The target is a type II toxin-antitoxin system RelE/ParE family toxin.

Target sequence: MSYNIEVTAYFSKQLKRLAKKFPSLKEEFATLINSLKENPTQGTNIGNNCYKIRLAISSKRKGKSGGARVITHLQVTDTKIYLLCIYDKADQANISDKELGIWLKGL

Starting nanobody (VHH), numbered sequentially along the chain: QLQLVESGGGLVQAGGSMRLSCAASGFDEFAQRGWHRQAPGKQRELVAKIYLFFTYYDDSVKGRFTISRDNTKNTVYLQMNSLKVEDTAVYYCAAYDYTGYKETLYWGQGTQVTVSS

Predicted structure:
């Protein structure tokens, strides 16, 4: 089963900001997109068919724990994976249930 | 300010090739771009999308059509090979801009592609 990737406005804005700061991020994002088409449920399940994926940023140094997080939402009935947000772990530890609810409402 | 201009449509024989172009202003490389088409009596349907380096194709065109982008010209292309009569449609360039949490689609005026047998 092949899922289609959809990006949201918030995700696109955040990716733009991070890619300017971290030149390697577009390549790491490219790798993630390819793996998501084959493994749509990767990452940690955080409820509501949402997953949190660790994304290394090689231009950031100091290993994966300092990388980015990508939040996905899997919509099985339409075979879509929504990319809801991306954030730098250094700037934000987690996403709250309230924030997640807001993103899901906008779908 | 926000503008999409298609070009390259016309008449082509089945089995032939054609390239559509879509020049844009007011959108940057992080805007998702795409092509849709509307055949007579049918609803507009997605043909292809491109976001950064990644592409999506409708199953009916996969292997025959290629979407690409040239960021230096702010232009997206649709290379259409092995054209079939059923590819006949008005082709619309699209840009996906986001305001808050919602997607806003911007459309060009469309360009007619007619595939003759």

All structures and binding effects described here are computed predictions that await testing by experiment.

## Candidate 1: Tyr56→Leu + Gly100→Tyr

Binder Tyr56, in CDR2, rests against target Asn4, while Gly100, in CDR3, only grazes target Ala9 and Tyr10. With both edited, predicted affinity is lower than for the starting design, which remains the parent sequence. No reliable binding pose emerges, and the cost of removing one ring cannot be separated from that of adding the other.

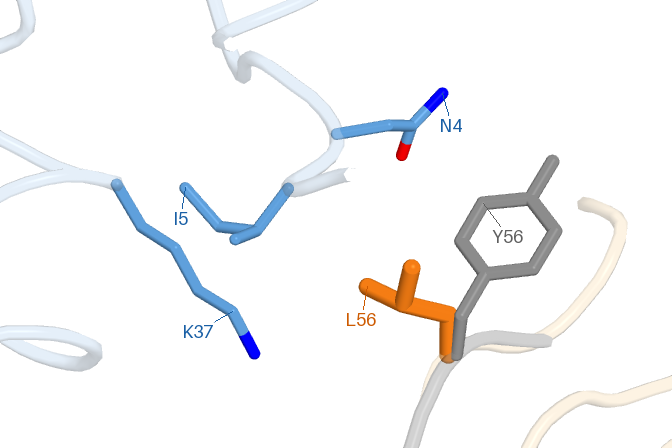
Tyr56→Leu is overlaid on the parent pose, with the old side chain gray, the new one orange, and target Asn4, Ile5 and Lys37 blue. These views use one predicted model apiece and draw its polar contacts as dashes; only those that persist from model to model count as bonds in the text.

## Candidate 2: Tyr51→Ile

In CDR2, Tyr51 lies against target Val7, Leu15 and Phe29 and hydrogen-bonds to Ser12. The isoleucine variant is a poorer predicted binder than the parent sequence. Its contacts are uncertain, but a short, branched side chain may be unable to span this hydrophobic patch as a ring does.

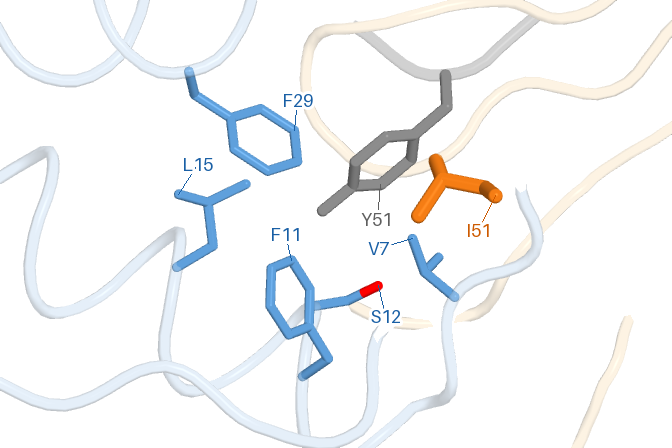
Tyr51→Ile is shown with target Val7, Phe11, Ser12, Leu15 and Phe29.

## Candidate 3: Tyr51→Phe

This edit keeps the ring of binder Tyr51 and removes the hydroxyl that bonds to target Ser12. Predicted affinity is essentially unchanged, and the parent sequence stands. Phenylalanine still meets target Val7, Leu15 and Phe29, suggesting that the ring matters more than the hydrogen bond.

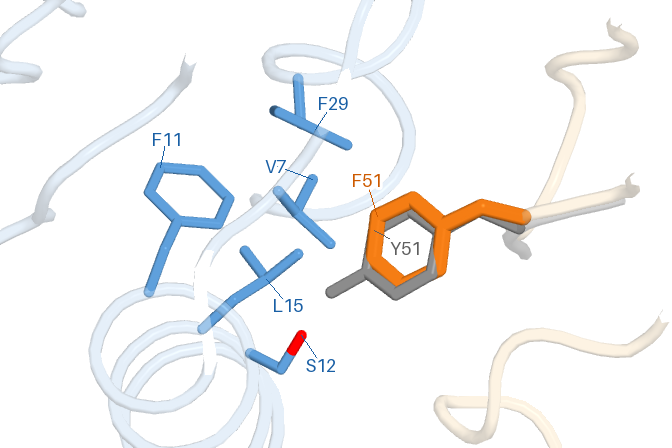
Tyr51→Phe appears among target Val7, Phe11, Ser12, Leu15 and Phe29.

## Candidate 4: Glu29→Trp + Tyr98→Lys

Binder Glu29, in CDR1, forms a salt bridge with target Lys26. Tyr98, in CDR3, hydrogen-bonds to the backbone of target Val7 and touches Thr8 and Ala9. Together the edits lower predicted affinity, and neither is kept. The complex cannot be modelled with confidence; losing the charge pair, the tyrosine's contacts or both could be responsible.

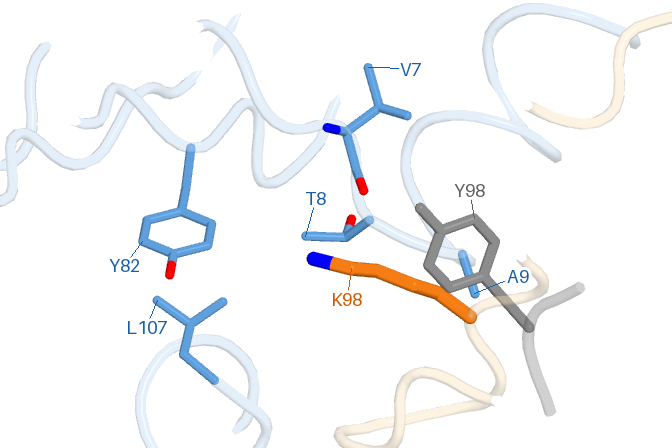
Tyr98→Lys is overlaid on the parent pose near target Val7, Thr8 and Ala9.

## Candidate 5: Phe54→Lys

Phe54, in CDR2, sits against the target's helical residues Phe29, Ala30 and Ile33. Lysine here makes a poorer predicted binder and is discarded. Its placement is unresolved, but a charged group is probably a weak substitute for a ring on this nonpolar surface.

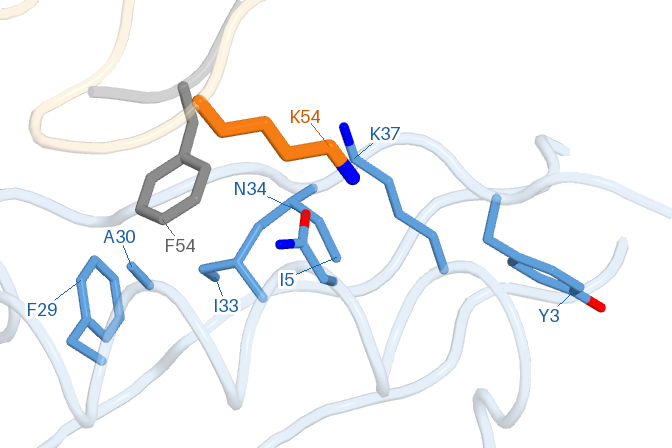
Phe54→Lys is laid onto the parent pose beside target residues including Phe29, Ala30 and Ile33.

## Candidate 6: Leu52→Pro

Leu52, also in CDR2, contacts target Phe29. With proline, predicted affinity falls below that of the parent sequence. There is no dependable pose to inspect, though proline may both shorten the hydrophobic reach and distort the loop's backbone.

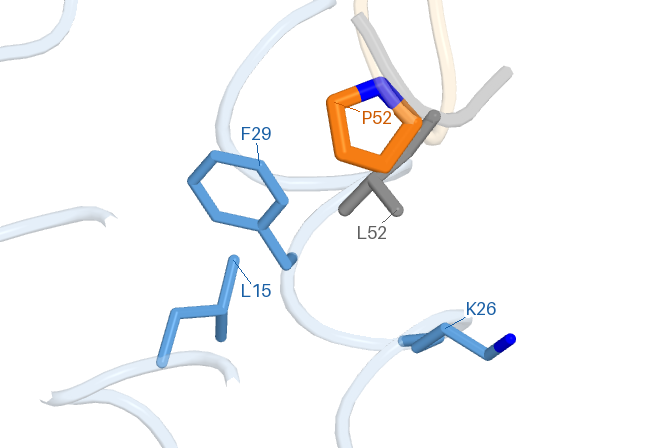
Leu52→Pro is superimposed on the parent pose with target Leu15, Lys26 and Phe29.

## Candidate 7: Tyr98→Trp

Binder Tyr98, which bonds to the backbone of target Val7 and lies along Thr8 and Ala9, is now edited alone. The result is a poorer predicted binder, so tyrosine stays. The new contacts are unclear. Aromatic character alone seems insufficient, perhaps because tryptophan is bulkier and lacks the hydroxyl.

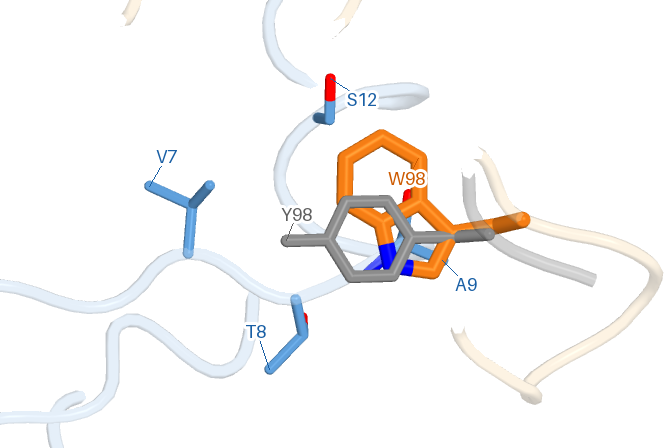
Tyr98→Trp is overlaid on the parent pose beside target Val7, Thr8, Ala9 and Ser12.

## Candidate 8: Phe54→Tyr

The edit adds a hydroxyl to binder Phe54, the ring that meets target Phe29, Ala30 and Ile33. Predicted affinity is much higher, and this candidate becomes the parent sequence.

Tyr54 hydrogen-bonds to the backbone of target Ile5 and nestles against Ile5, Ile33 and Lys37. Binder Lys49 also gains hydrogen bonds to target Asn4 and the Ile5 backbone. Tyrosine probably suits this site because its ring keeps contact with the helix while its hydroxyl fastens CDR2 to the neighbouring strand.

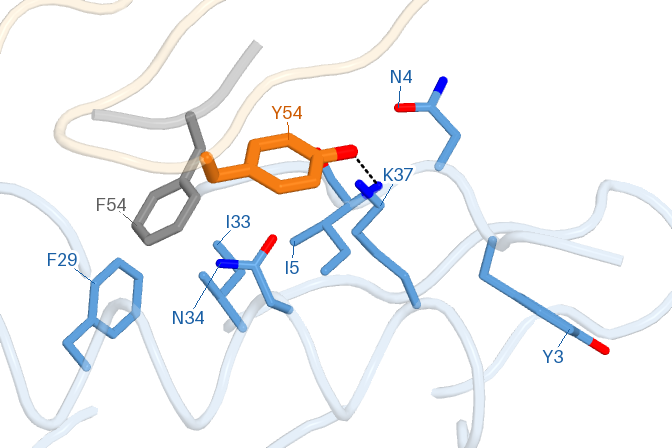
Phe54→Tyr is shown with target residues including Asn4, Ile5, Ile33 and Lys37.

## Candidate 9: Thr55→Arg

Thr55, in CDR2, makes only glancing contact with target Lys37. Arginine gives lower predicted affinity than the new parent sequence and is dropped. It too merely brushes that lysine, so the contacts do not explain the result, although repulsion between positive charges is possible.

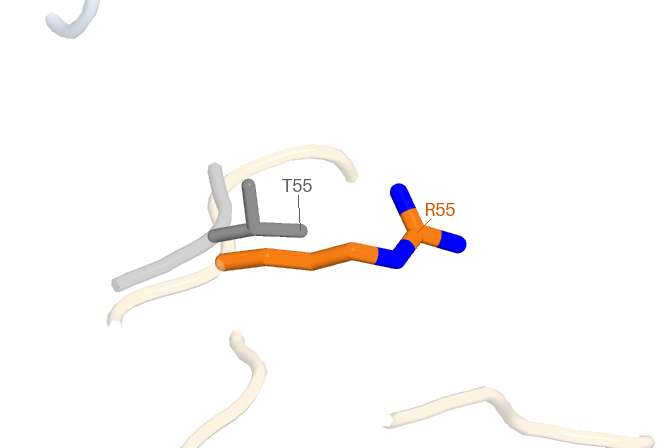
Thr55→Arg is shown with no target residue close enough to be drawn.

## Candidate 10: Leu52→Asn + Tyr98→Trp

Binder Leu52 touches target Phe29, and binder Tyr98 now rests on target Ala9 and Ser12. This candidate is a much poorer predicted binder, with no trustworthy pose. A polar asparagine may suit the target's phenyl ring badly, and Tyr98→Trp is unfavorable alone in the earlier parent sequence, but each edit's share here is unknown.

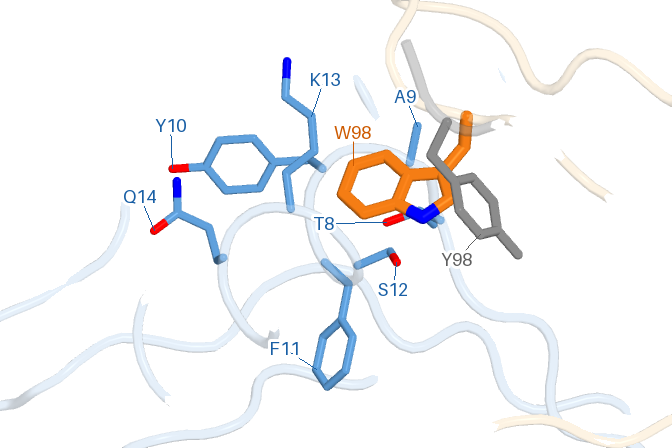
Tyr98→Trp is laid onto the parent pose along target residues Thr8 to Gln14.

## Candidate 11: Phe30→Ala

In CDR1, binder Phe30 covers target Leu15, Lys16, Ala19 and Lys26, and its backbone hydrogen-bonds to target Ser12. Predicted affinity is far lower with alanine, so the ring is retained. Although the variant's pose is uncertain, a methyl group probably cannot fill a site formed by nonpolar residues and the hydrocarbon stems of lysines.

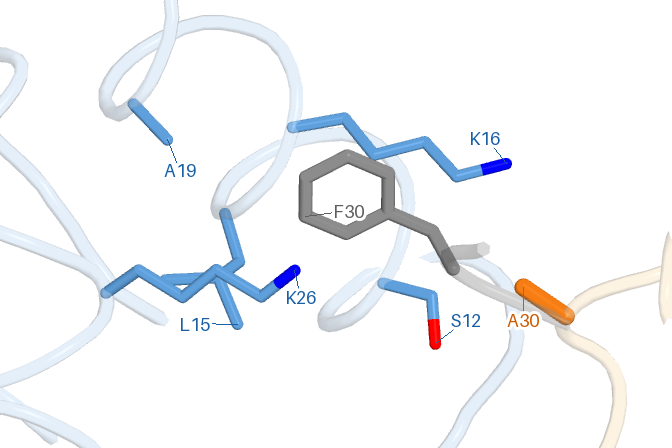
Phe30→Ala appears with target Ser12, Leu15, Lys16, Ala19 and Lys26.

## Candidate 12: Tyr51→Phe

Binder Tyr51 still touches target Val7, Leu15 and Phe29 and bonds to Ser12, and its hydroxyl is now removed with binder Tyr54 in place. The candidate is a better predicted binder and takes over as the parent sequence.

Phe51 keeps the hydrophobic contacts, while target Ser12 loses its hydrogen bonds to both the hydroxyl and the backbone of binder Phe30. These changes do not explain the gain. Since the same edit is neutral in candidate 3, Tyr54 may seat the loop in a way that favors a wholly nonpolar ring.

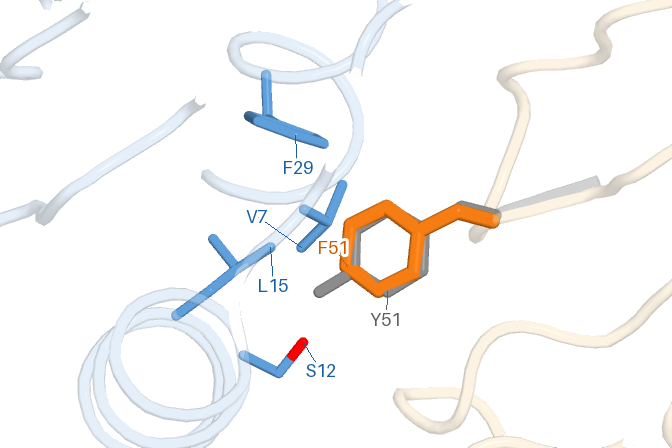
Tyr51→Phe is shown against target Val7, Ser12, Leu15 and Phe29.

## Candidate 13: Gly100→Asp

The backbone of Gly100, in CDR3, now hydrogen-bonds to target Lys13. Aspartate leaves predicted affinity about the same and is not carried forward. It only skims that lysine, forming no salt bridge, while binder Glu103 gains contact with target Thr8. Small losses and gains may cancel.

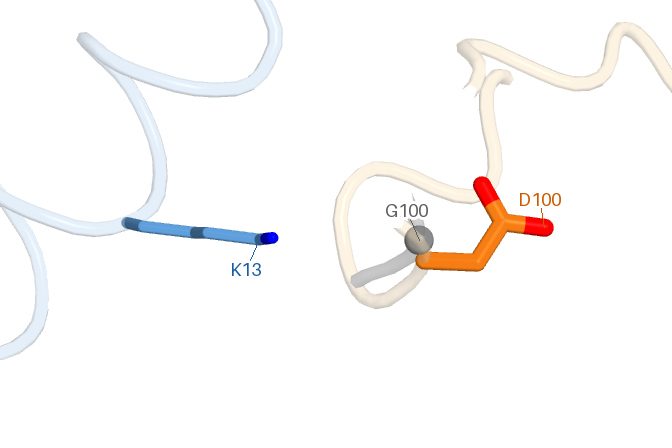
Gly100→Asp is shown beside target Lys13.

## Candidate 14: Tyr54→Gly

This edit removes the side chain of binder Tyr54, which bonds to the target's Ile5 backbone and contacts Ile5, Ile33 and Lys37. A far poorer predicted binder results, and tyrosine stays. No convincing pose is available, but the lysine, phenylalanine and glycine comparisons together suggest that both ring and hydroxyl contribute.

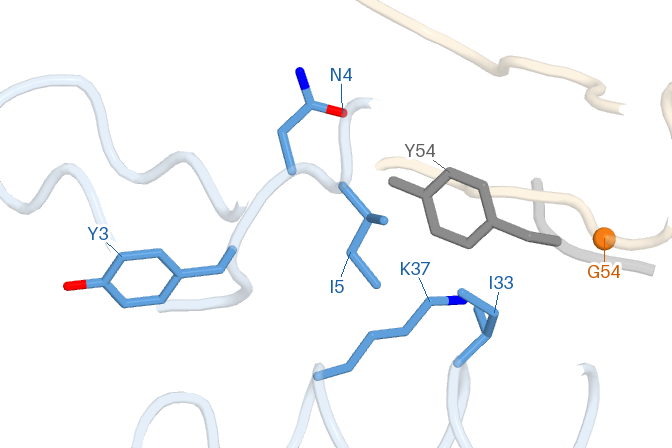
Tyr54→Gly appears with target Tyr3, Asn4, Ile5, Ile33 and Lys37.

## Candidate 15: Asp28→Glu

Asp28, in CDR1, forms a salt bridge with target Lys16, and glutamate carries the same charge on a longer side chain. Predicted affinity is much lower than for the parent sequence. Without a reliable pose the cause stays open, but the charge pair or the loop's shape may depend on aspartate's shorter reach.

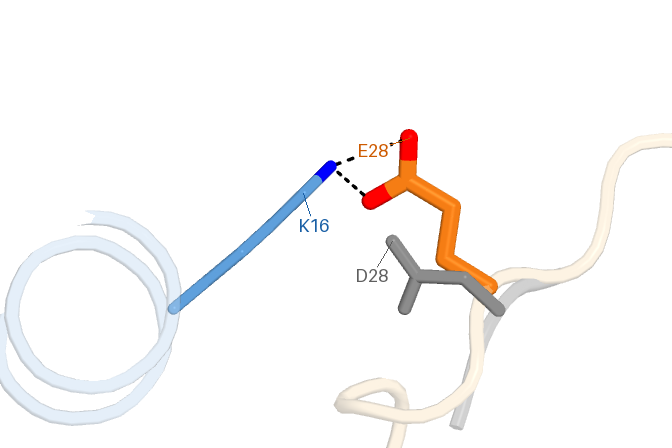
Asp28→Glu is shown beside target Lys16.

## Candidate 16: Phe53→Gly + Tyr96→Lys

Phe53, in CDR2, leans on target Ala30, while Tyr96, in CDR3, has no consistent target contact. With both edits predicted affinity is higher, and the pair enters the parent sequence.

The Gly53 backbone hydrogen-bonds to target Asn34, and Lys96 forms a salt bridge with target Glu6. Binder Tyr54 adds a bond to the backbone of target Tyr3, and binder Tyr98 gains contact with target Val7 and Thr8. Target Lys13 loses its contact with binder Tyr98 and its bond to binder Gly100. Glycine may let CDR2 settle closer while lysine draws CDR3 toward the strand, but neither edit is tested alone.

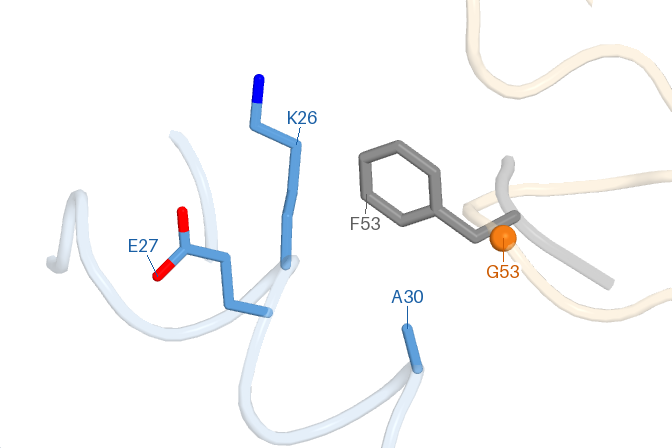
Phe53→Gly is shown with target Lys26, Glu27 and Ala30.

## Candidate 17: Gln32→Pro

Gln32, in CDR1, is in marginal contact with target Ile5 and Glu6. Proline makes no appreciable difference to predicted affinity, and the parent sequence keeps glutamine. The new residue just grazes target Val7, suggesting that neither side chain contributes much to the interface.

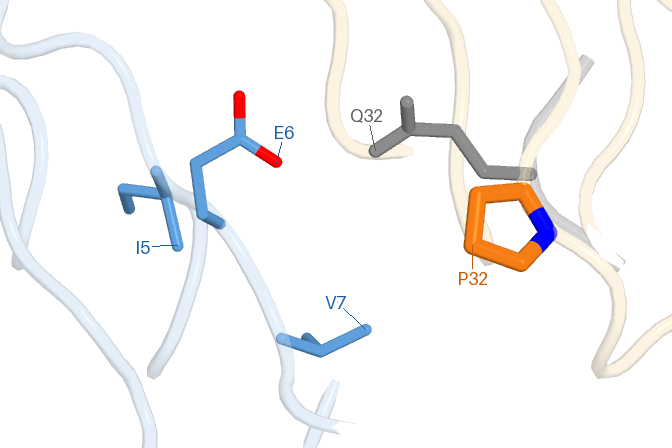
Gln32→Pro appears near target Ile5, Glu6 and Val7.

## The resulting design

The best design overall is candidate 16, carrying Tyr51→Phe + Phe53→Gly + Phe54→Tyr + Tyr96→Lys. Its predicted affinity is much higher than that of the starting design, and its interface is modelled with moderate confidence.

Final sequence: QLQLVESGGGLVQAGGSMRLSCAASGFDEFAQRGWHRQAPGKQRELVAKIFLGYTYYDDSVKGRFTISRDNTKNTVYLQMNSLKVEDTAVYYCAAKDYTGYKETLYWGQGTQVTVSS

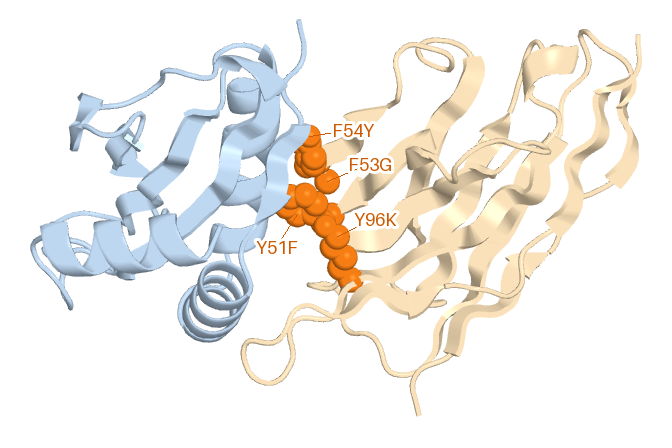
The whole final complex shows the target in pale blue and the binder in pale orange, with side chains that differ from the start as orange spheres.

## What this target wants from a binder

The predictions favor aromatic side chains against the target's hydrophobic surface. Binder position 54 does best with tyrosine, whose ring meets target Ile5 and Ile33 while its hydroxyl reaches the target backbone. Once it is present, binder position 51 prefers phenylalanine against target Val7 and Phe29. Binder Phe30 covers target Leu15 and Ala19, binder Leu52 adds contact with target Phe29, and binder Tyr98 lies along target Val7, Thr8, Ala9 and Ser12.

Around this core, the favored design pairs opposite charges: binder Asp28 with target Lys16, binder Glu29 with target Lys26, and binder Lys49 and Lys96 with target Glu6. The support for Lys96 comes only in combination with binder Gly53.

The predictions argue against removing the binder's rings at positions 30, 51 and 54, placing proline at 52 or arginine at 55, and assuming that similar residues are interchangeable: both Asp28→Glu and Tyr98→Trp lower predicted affinity.